Client: The target is a polymerase beta nucleotidyltransferase domain-containing protein from Gallibacterium.

Target sequence: MCKLDIQPQHFEIVKQILRTYLPDYEVRAFGSRVKQTATTFSDLDLAVMSEKALSLRQLCEVEQAFSDSDLPWKVDVVDWATTTPAFQAIIMQKSIVIQQKPA

Starting nanobody: EVQLVESGGGVVQPGRSLRLSCAASGFLIRFIRMHWVRQAPGKGLEWIGNIDFFRDTDYNPSLKSLVTISRDDSTNTLYLQMNSLRAEDTAIYYCARNKKYYIGGRPIYILAYWGKGTLVTVSS

A model of the two together, with the target as the first chain:
């Protein structure tokens, strides 16, 4: 079973920032914290499962919120709609849904 | 842009209570550790305490029984409740927030954003 390699209190901060700034999107975690290869300060990699490119404002606001928080590592936010098919395949190879798209 | 505006200061009699406000704009205070700091006339800065995302508070031990920090997320406002005020509580009171830097991959937190302060004078 895939498990996200972050502390529960940090995961709560991540979830509430996503709910505030990106409420309408499925969000997946990928990279070292899903692959169990993370070090203490490894980034948290998130993919926003967008159909259209996110606005510059929306992306900047969520990235600023993560940067300003008490999280001890950088959060890297990838806009799915703007990624290459090759990178999309890498993300889907091993990822965890951490926020569901609303009904 | 980040802005912090303190209010609620003034002249109060010893033994009274006072609540200070800090109106924040340009960011959401619920996601950022917020601090109160004061400076008495001719003295250095004295940290009062902070409040985090979970509303957990941490206080200067010398002030812990006299102060309470809270926030209202719906109005984006930080509060400082002060009780049993004394002449030595006369000071300019500031709200401040962290800015996070990464040095060698490690986070460093500095109080980089400050309001202009609100003066509290405790006088008969």
């Amino acid at each position: 079973m895939c498990k996200l390699d972050i502390q529960p209190q940090h995961f709560e901060i991540v979830k509430q920032i996503l709910r505030t700034y990106l409420p309408d999107y499925e969000v997946r975690a990928f990279g070292s914290r899903v692959k169990q290869t993370a070090t203490t300060f490894s980034d948290l990699d998130l993919a926003v499962m967008s159909e259209k490119a996110l606005s510059l404002r929306q992306l900047c606001e969520v990235e600023q919120a993560f940067s300003d928080s008490d999280l001890p590592w950088k959060v890297d936010v990838v806009d799915w709609a703007t990624t290459t098919p090759a990178f999309q395949a890498i993300i889907m190879q091993k990822s965890i849904v951490i926020q569901q798209k609303p009904a | 842009e980040v802005q912090l505006v303190e209010s609620g200061g003034g002249v109060v009699q010893p033994g009274r209570s006072l609540r200070l406000s800090c109106a924040a704009s340009g960011f959401l205070i619920r996601f950022i550790r917020m601090h109160w700091v004061r400076q008495a006339p001719g003295k250095g800065l004295e940290w009062i305490g902070n409040i985090d995302f979970f509303r957990d508070t941490d206080y200067n031990p010398s002030l812990k029984s006299l102060v309470t920090i809270s926030r209202d997320d719906s109005t984006n406002t930080l509060y400082l409740q002060m009780n049993s005020l004394r002449a030595e509580d006369t000071a300019i009171y500031y709200c401040a927030r962290n800015k996070k830097y990464y040095i060698g991959g490690r986070p460093i937190y500095i109080l980089a954003y400050w309001g202009k302060g609100t003066l509290v004078t405790v006088s008969s």

Consultant: All structures and binding outcomes here are computed predictions, with no experimental measurements behind them.

Client: Numbering sequentially along each chain, would the binder replacements D52->R and Y109->K together strengthen its grip?

Consultant: No, they weaken the predicted grip, so the starting design stays. There, D52 grazes target D70, and Y109 hydrogen-bonds to that residue's backbone. Positive charges might seem suited to an aspartate, but this candidate cannot be placed reliably on the target, and neither replacement can be blamed alone.

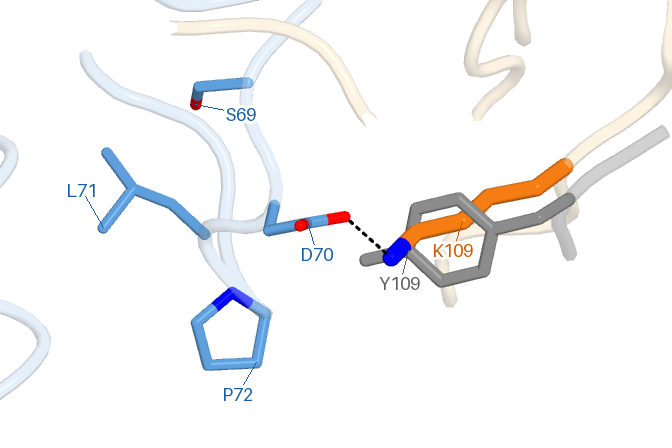
Y109->K near target S69, D70, L71 and P72, with the old side chain gray, the new one orange and target residues blue. The close-ups each come from a single predicted structure, whose polar contacts are dashed; some don't hold up in repeat predictions, and the text doesn't count them.

Client: Is the effect of R33->Y on affinity positive, negative, or null?

Consultant: Negative, as modelled, so R33 stays. Arginine forms a salt bridge with target D70. Tyrosine still rests against D70 and adds a backbone hydrogen bond, but offers no complementary charge. That may be the cost, although contacts also shift at the binder's neighbouring F31 and I32.

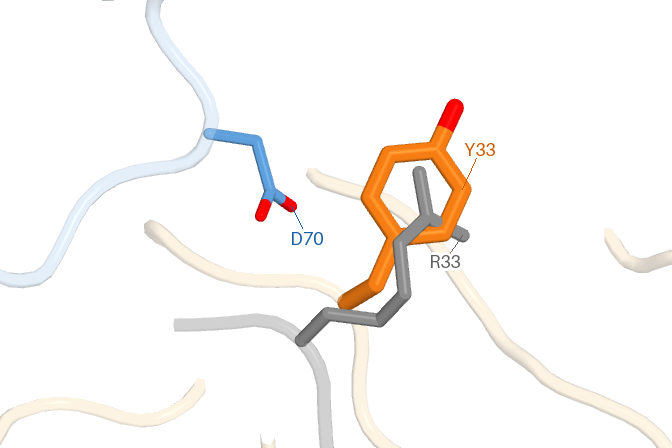
R33->Y beside target D70.

Client: How does Y102->F alter the interaction?

Consultant: The predicted interaction is enhanced, making this the best design so far. Both rings in this CDR3 position lie against target W73 and K74, and removing the hydroxyl gives up a hydrogen bond to the W73 backbone. Perhaps that bond does not repay the cost of taking the hydroxyl out of water.

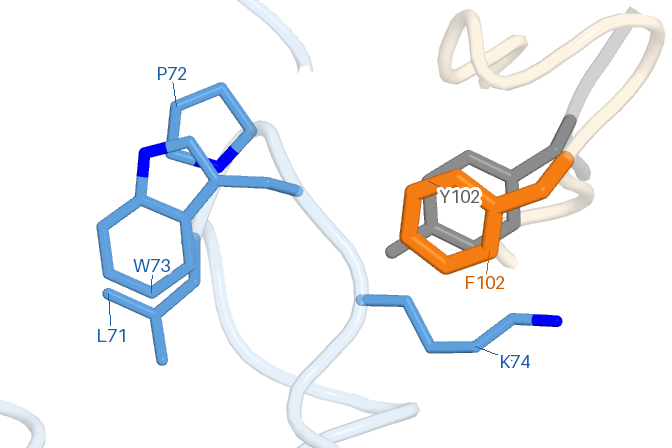
Y102->F near target L71, P72, W73 and K74.

Client: With F102 carried forward, does F54->N do anything to binding at all?

Consultant: Not really, it is predicted to be neutral, and F54 stays. The CDR2 phenylalanine covers target helix residues Q9, E12 and I13, whereas the smaller asparagine finds no lasting contact. Binder R33 also loses its salt bridge. Gains elsewhere may compensate, including a bond between the backbones of binder F31 and target D70.

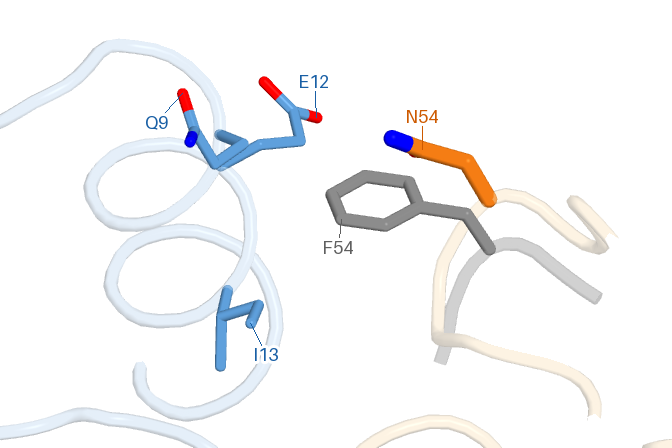
F54->N beside target Q9, E12 and I13.

Client: Would R97->L strengthen how the binder grips the target?

Consultant: No, the modelled grip weakens, so R97 is kept. Arginine lies against target D68 and forms a salt bridge with it, while leucine makes no consistent contact. This acidic spot appears to need the reach and positive charge that leucine lacks.

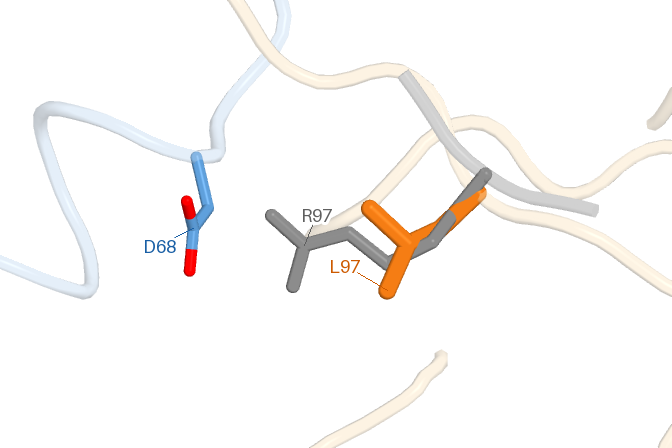
R97->L beside target D68.

Client: Is the effect of L28->I positive, negative, or null?

Consultant: Null for predicted affinity, so L28 remains. In the best design so far, leucine only brushes target T20 and Y21. Isoleucine settles against Y21, but hydrogen bonds disappear between binder R30 and target Q16, and between binder Y109 and the target L71 backbone. The gain and losses may cancel.

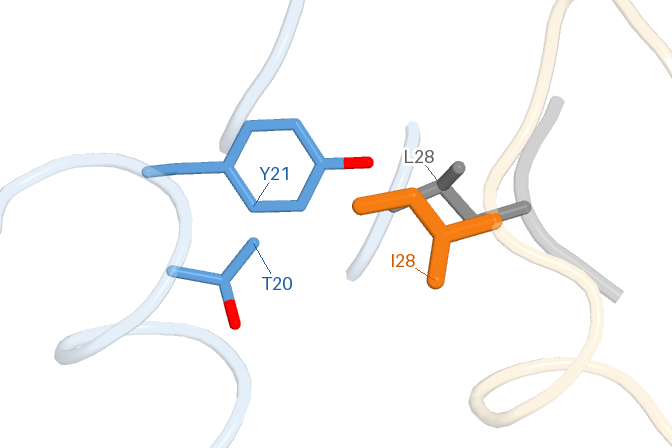
L28->I near target T20 and Y21.

Client: Tell me how F102->V alters the interaction.

Consultant: It is greatly diminished in the prediction, and F102 stays. Phenylalanine rests on target W73 and K74, whereas the valine candidate has no dependable bound arrangement. Valine is hydrophobic too, but short and branched, suggesting that this loop needs a ring's reach and flat face.

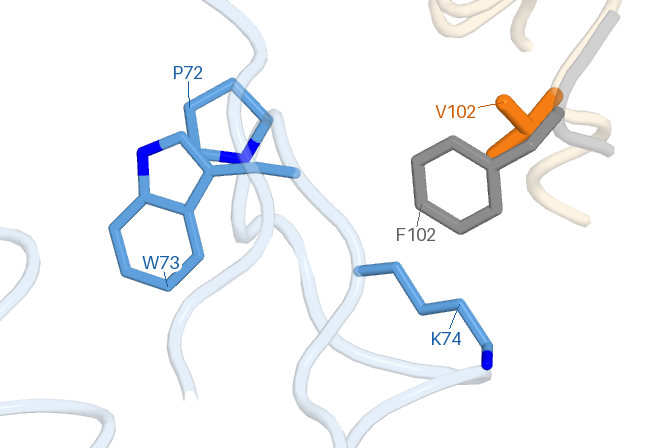
F102->V near target P72, W73 and K74.

Client: Does F102->W do anything to binding?

Consultant: Not really, computed binding is similar, so phenylalanine is retained. Tryptophan keeps the contacts with target W73 and K74 and adds P72, while binder K100 and Y109 lose hydrogen bonds to the target backbone at F66 and L71, respectively. A larger aromatic seems to fit without a net benefit.

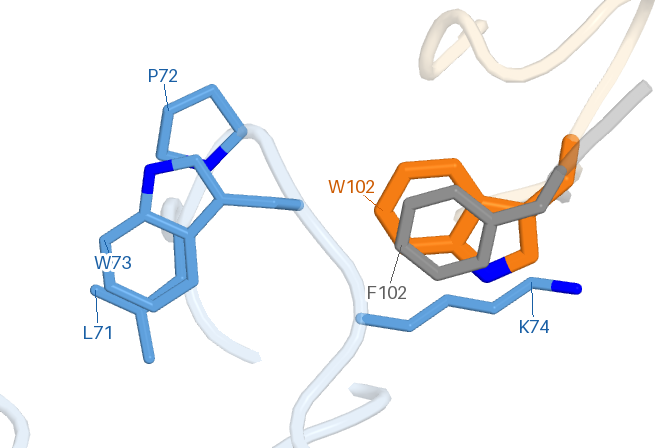
F102->W near target L71, P72, W73 and K74.

Client: Would F54->H together with Y109->F strengthen the grip?

Consultant: Yes, predicted binding strengthens, and both enter the best design so far. H54 keeps phenylalanine's contacts with target Q9 and E12, gives up I13, and uses its polar ring to hydrogen-bond to E12. F109 trades tyrosine's bond to the target L71 backbone for packing against D70.

CDR1 contacts shift too: binder F27 meets target D68, and binder F31 gains a backbone bond with target D70, while binder R30 loses its bond to target Q16. Neither replacement can take the credit alone.

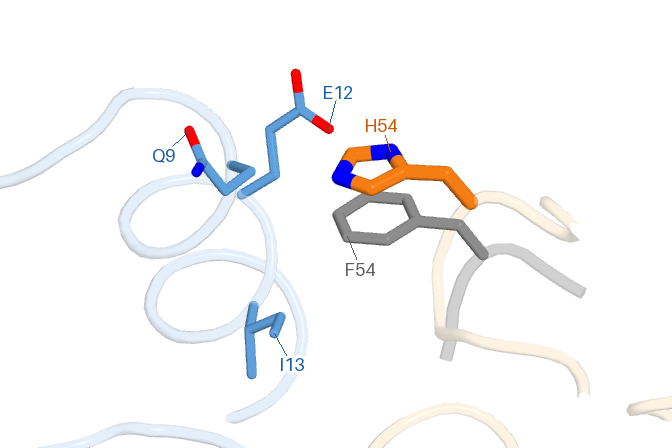
F54->H beside target Q9, E12 and I13.

Client: Is the effect of P107->V on affinity positive, negative, or null?

Consultant: Null, by prediction, and P107 stays. Proline and valine both nestle against target F41 and P72. A compact nonpolar side chain seems sufficient here, without any special need for proline's rigidity.

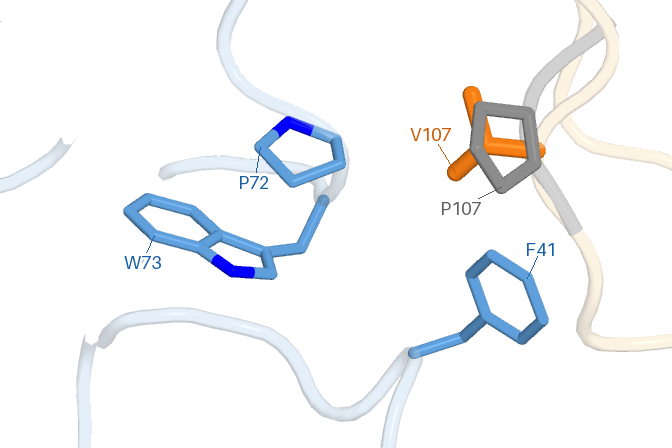
P107->V near target F41, P72 and W73.

Client: How does F102->E change the interaction?

Consultant: The modelled interaction is sharply diminished, so the replacement is dropped. F102 now lies across target P72, W73 and K74, while glutamate leaves the binder without a trustworthy placement. Despite the nearby lysine, a negative charge apparently cannot substitute for aromatic packing.

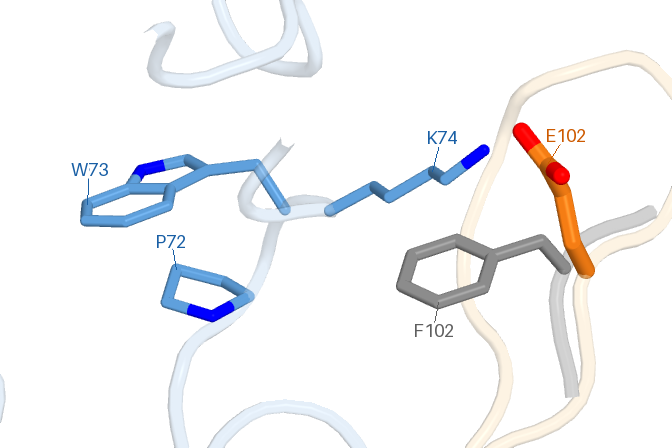
F102->E near target P72, W73 and K74.

Client: Does I32->T affect binding at all?

Consultant: Not really, expected binding is about the same, and I32 remains. Isoleucine spans target D68, S69 and D70, while the smaller threonine keeps only D68. Among several neighbouring shifts, binder F31 leaves target S69 for T20 and Y21, so CDR1 may absorb the change by redistributing its contacts.

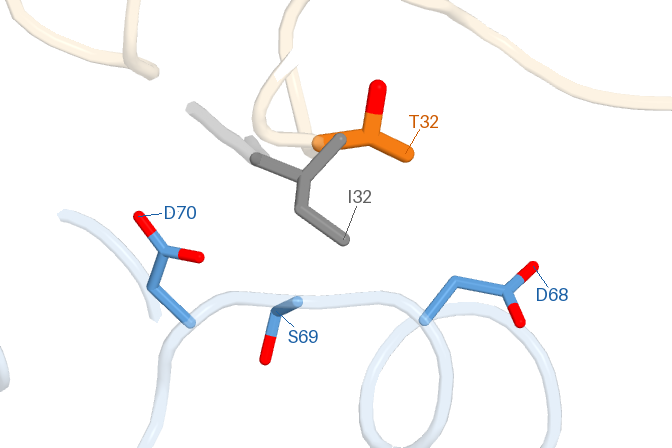
I32->T beside target D68, S69 and D70.

Client: Would G26->H with F109->H tighten the grip?

Consultant: No, the predicted grip is far weaker, and neither is kept. G26 skims target D68, but H26 finds no stable partner, and adjacent binder F27 loses D68 too. H109 only grazes target S69 and D70, where phenylalanine sits against D70. Losing either glycine's flexibility or the nonpolar ring could matter, and this candidate cannot separate them.

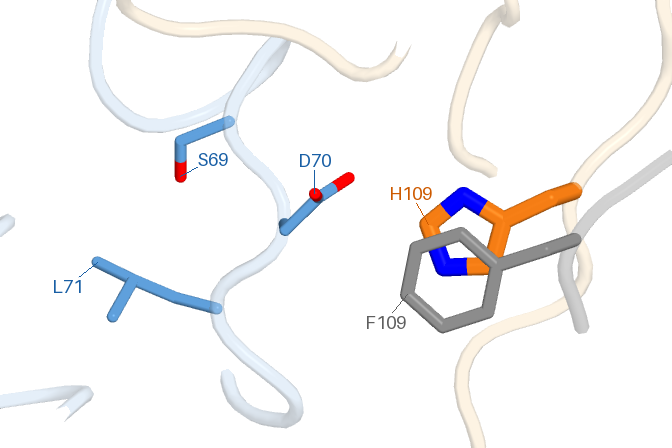
F109->H near target S69, D70 and L71.

Client: Is F109->T alone positive, negative, or null for affinity?

Consultant: Negative in the prediction, so F109 stays. Threonine loses the contact with target D70 and makes no other that persists, while binder K100 stops resting against target S67. Threonine is probably too short to reach the loop as the ring does.

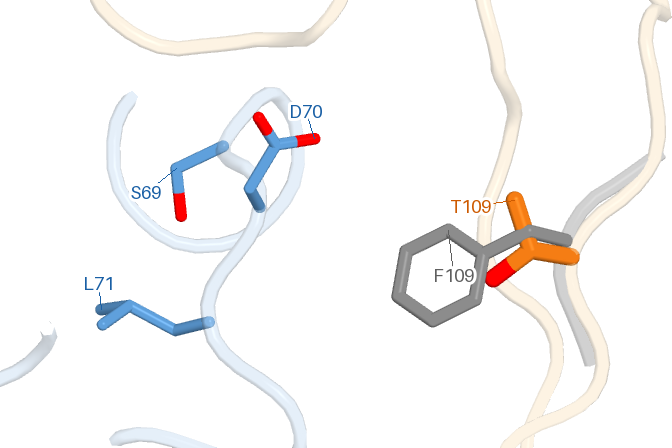
F109->T near target S69, D70 and L71.

Client: Tell me how F31->L alters the interaction.

Consultant: The computed interaction is diminished, and F31 is kept. Phenylalanine touches Q16 and I17 on the target helix and S69 on its loop, with a backbone-to-backbone hydrogen bond to D70. Leucine retains only I17, and binder F27, L28 and I32 also lose contacts. Binder R33 regains its salt bridge with target D70, but that apparently cannot make up for a ring spanning helix and loop.

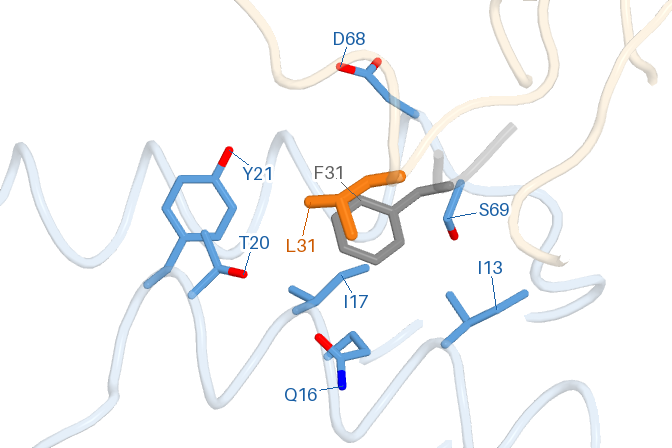
F31->L among target I13, Q16, I17, T20, Y21, D68 and S69.

Client: Does R30->I do anything to binding?

Consultant: Yes, it strengthens predicted binding, and this becomes the best design so far. Neither the outgoing arginine nor the isoleucine holds a steady contact with the target, so the contacts do not explain the gain.

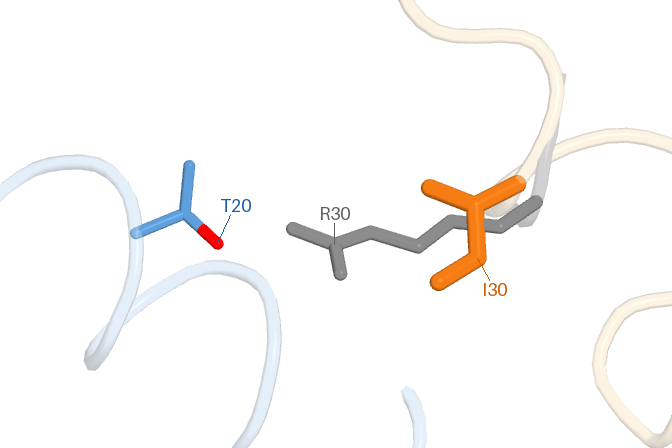
R30->I near target T20.

Client: Would H54->D strengthen the binder's hold?

Consultant: No, the modelled hold is much weaker, so H54 stays. Aspartate loses histidine's packing against target Q9 and E12 and its hydrogen bond to E12, and binder F53 shifts from target Q16 toward Q9. Since uncharged asparagine also loses contact here without a penalty, albeit in an earlier design, repulsion from E12 is a plausible cause.

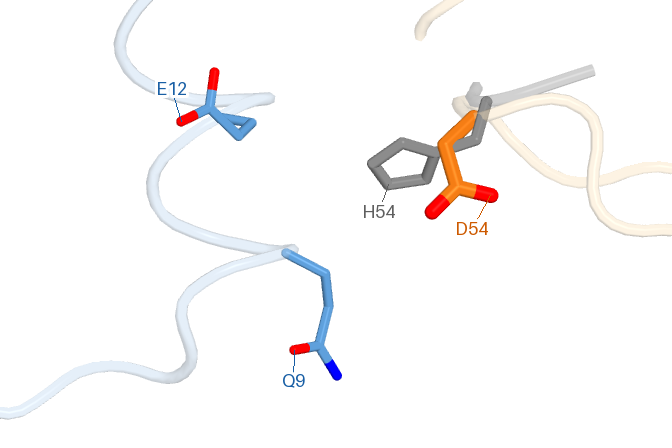
H54->D beside target Q9 and E12.

Client: Which candidate ranks best overall?

Consultant: The one carrying R30->I, F54->H, Y102->F and Y109->F. Its predicted binding is far better than the starting design's, and its interface is modelled with confidence.

Its sequence: EVQLVESGGGVVQPGRSLRLSCAASGFLIIFIRMHWVRQAPGKGLEWIGNIDFHRDTDYNPSLKSLVTISRDDSTNTLYLQMNSLRAEDTAIYYCARNKKYFIGGRPIFILAYWGKGTLVTVSS

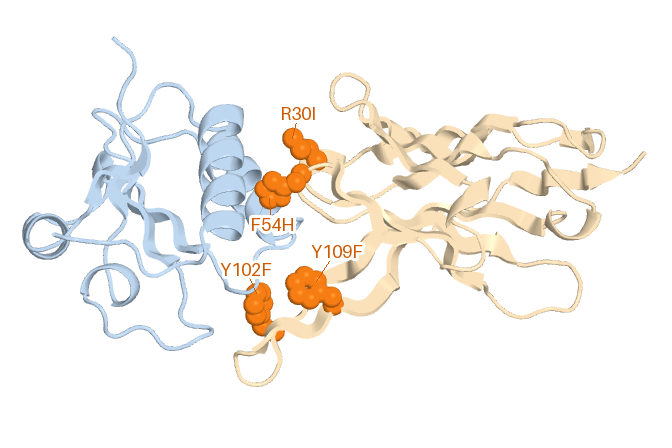
The whole final complex, with the target pale blue, the binder pale orange and side chains that differ from the start as orange spheres.

Client: What does this target want from a binder?

Consultant: The predictions favor aromatic rings along the target loop from S69 to K74. Binder position 102 suits phenylalanine or tryptophan against target P72, W73 and K74. Binder F109 covers target D70, and binder F31 links the loop to the helix at target Q16 and I17.

Among polar contacts, they favor binder R97 paired with target D68. The best candidate also has H54 hydrogen-bonding to target E12, though its benefit appears only alongside F109, and K100 bonding to the target backbone, though no candidate varies that lysine. Binder positions 28, 32 and 107 tolerate the modest replacements tried, and isoleucine is preferred to arginine at 30 for no evident reason.

The predictions argue against giving up the binder's rings at 31, 102 or 109, swapping R33 for tyrosine or R97 for leucine, and especially placing an acidic side chain at 54 or 102.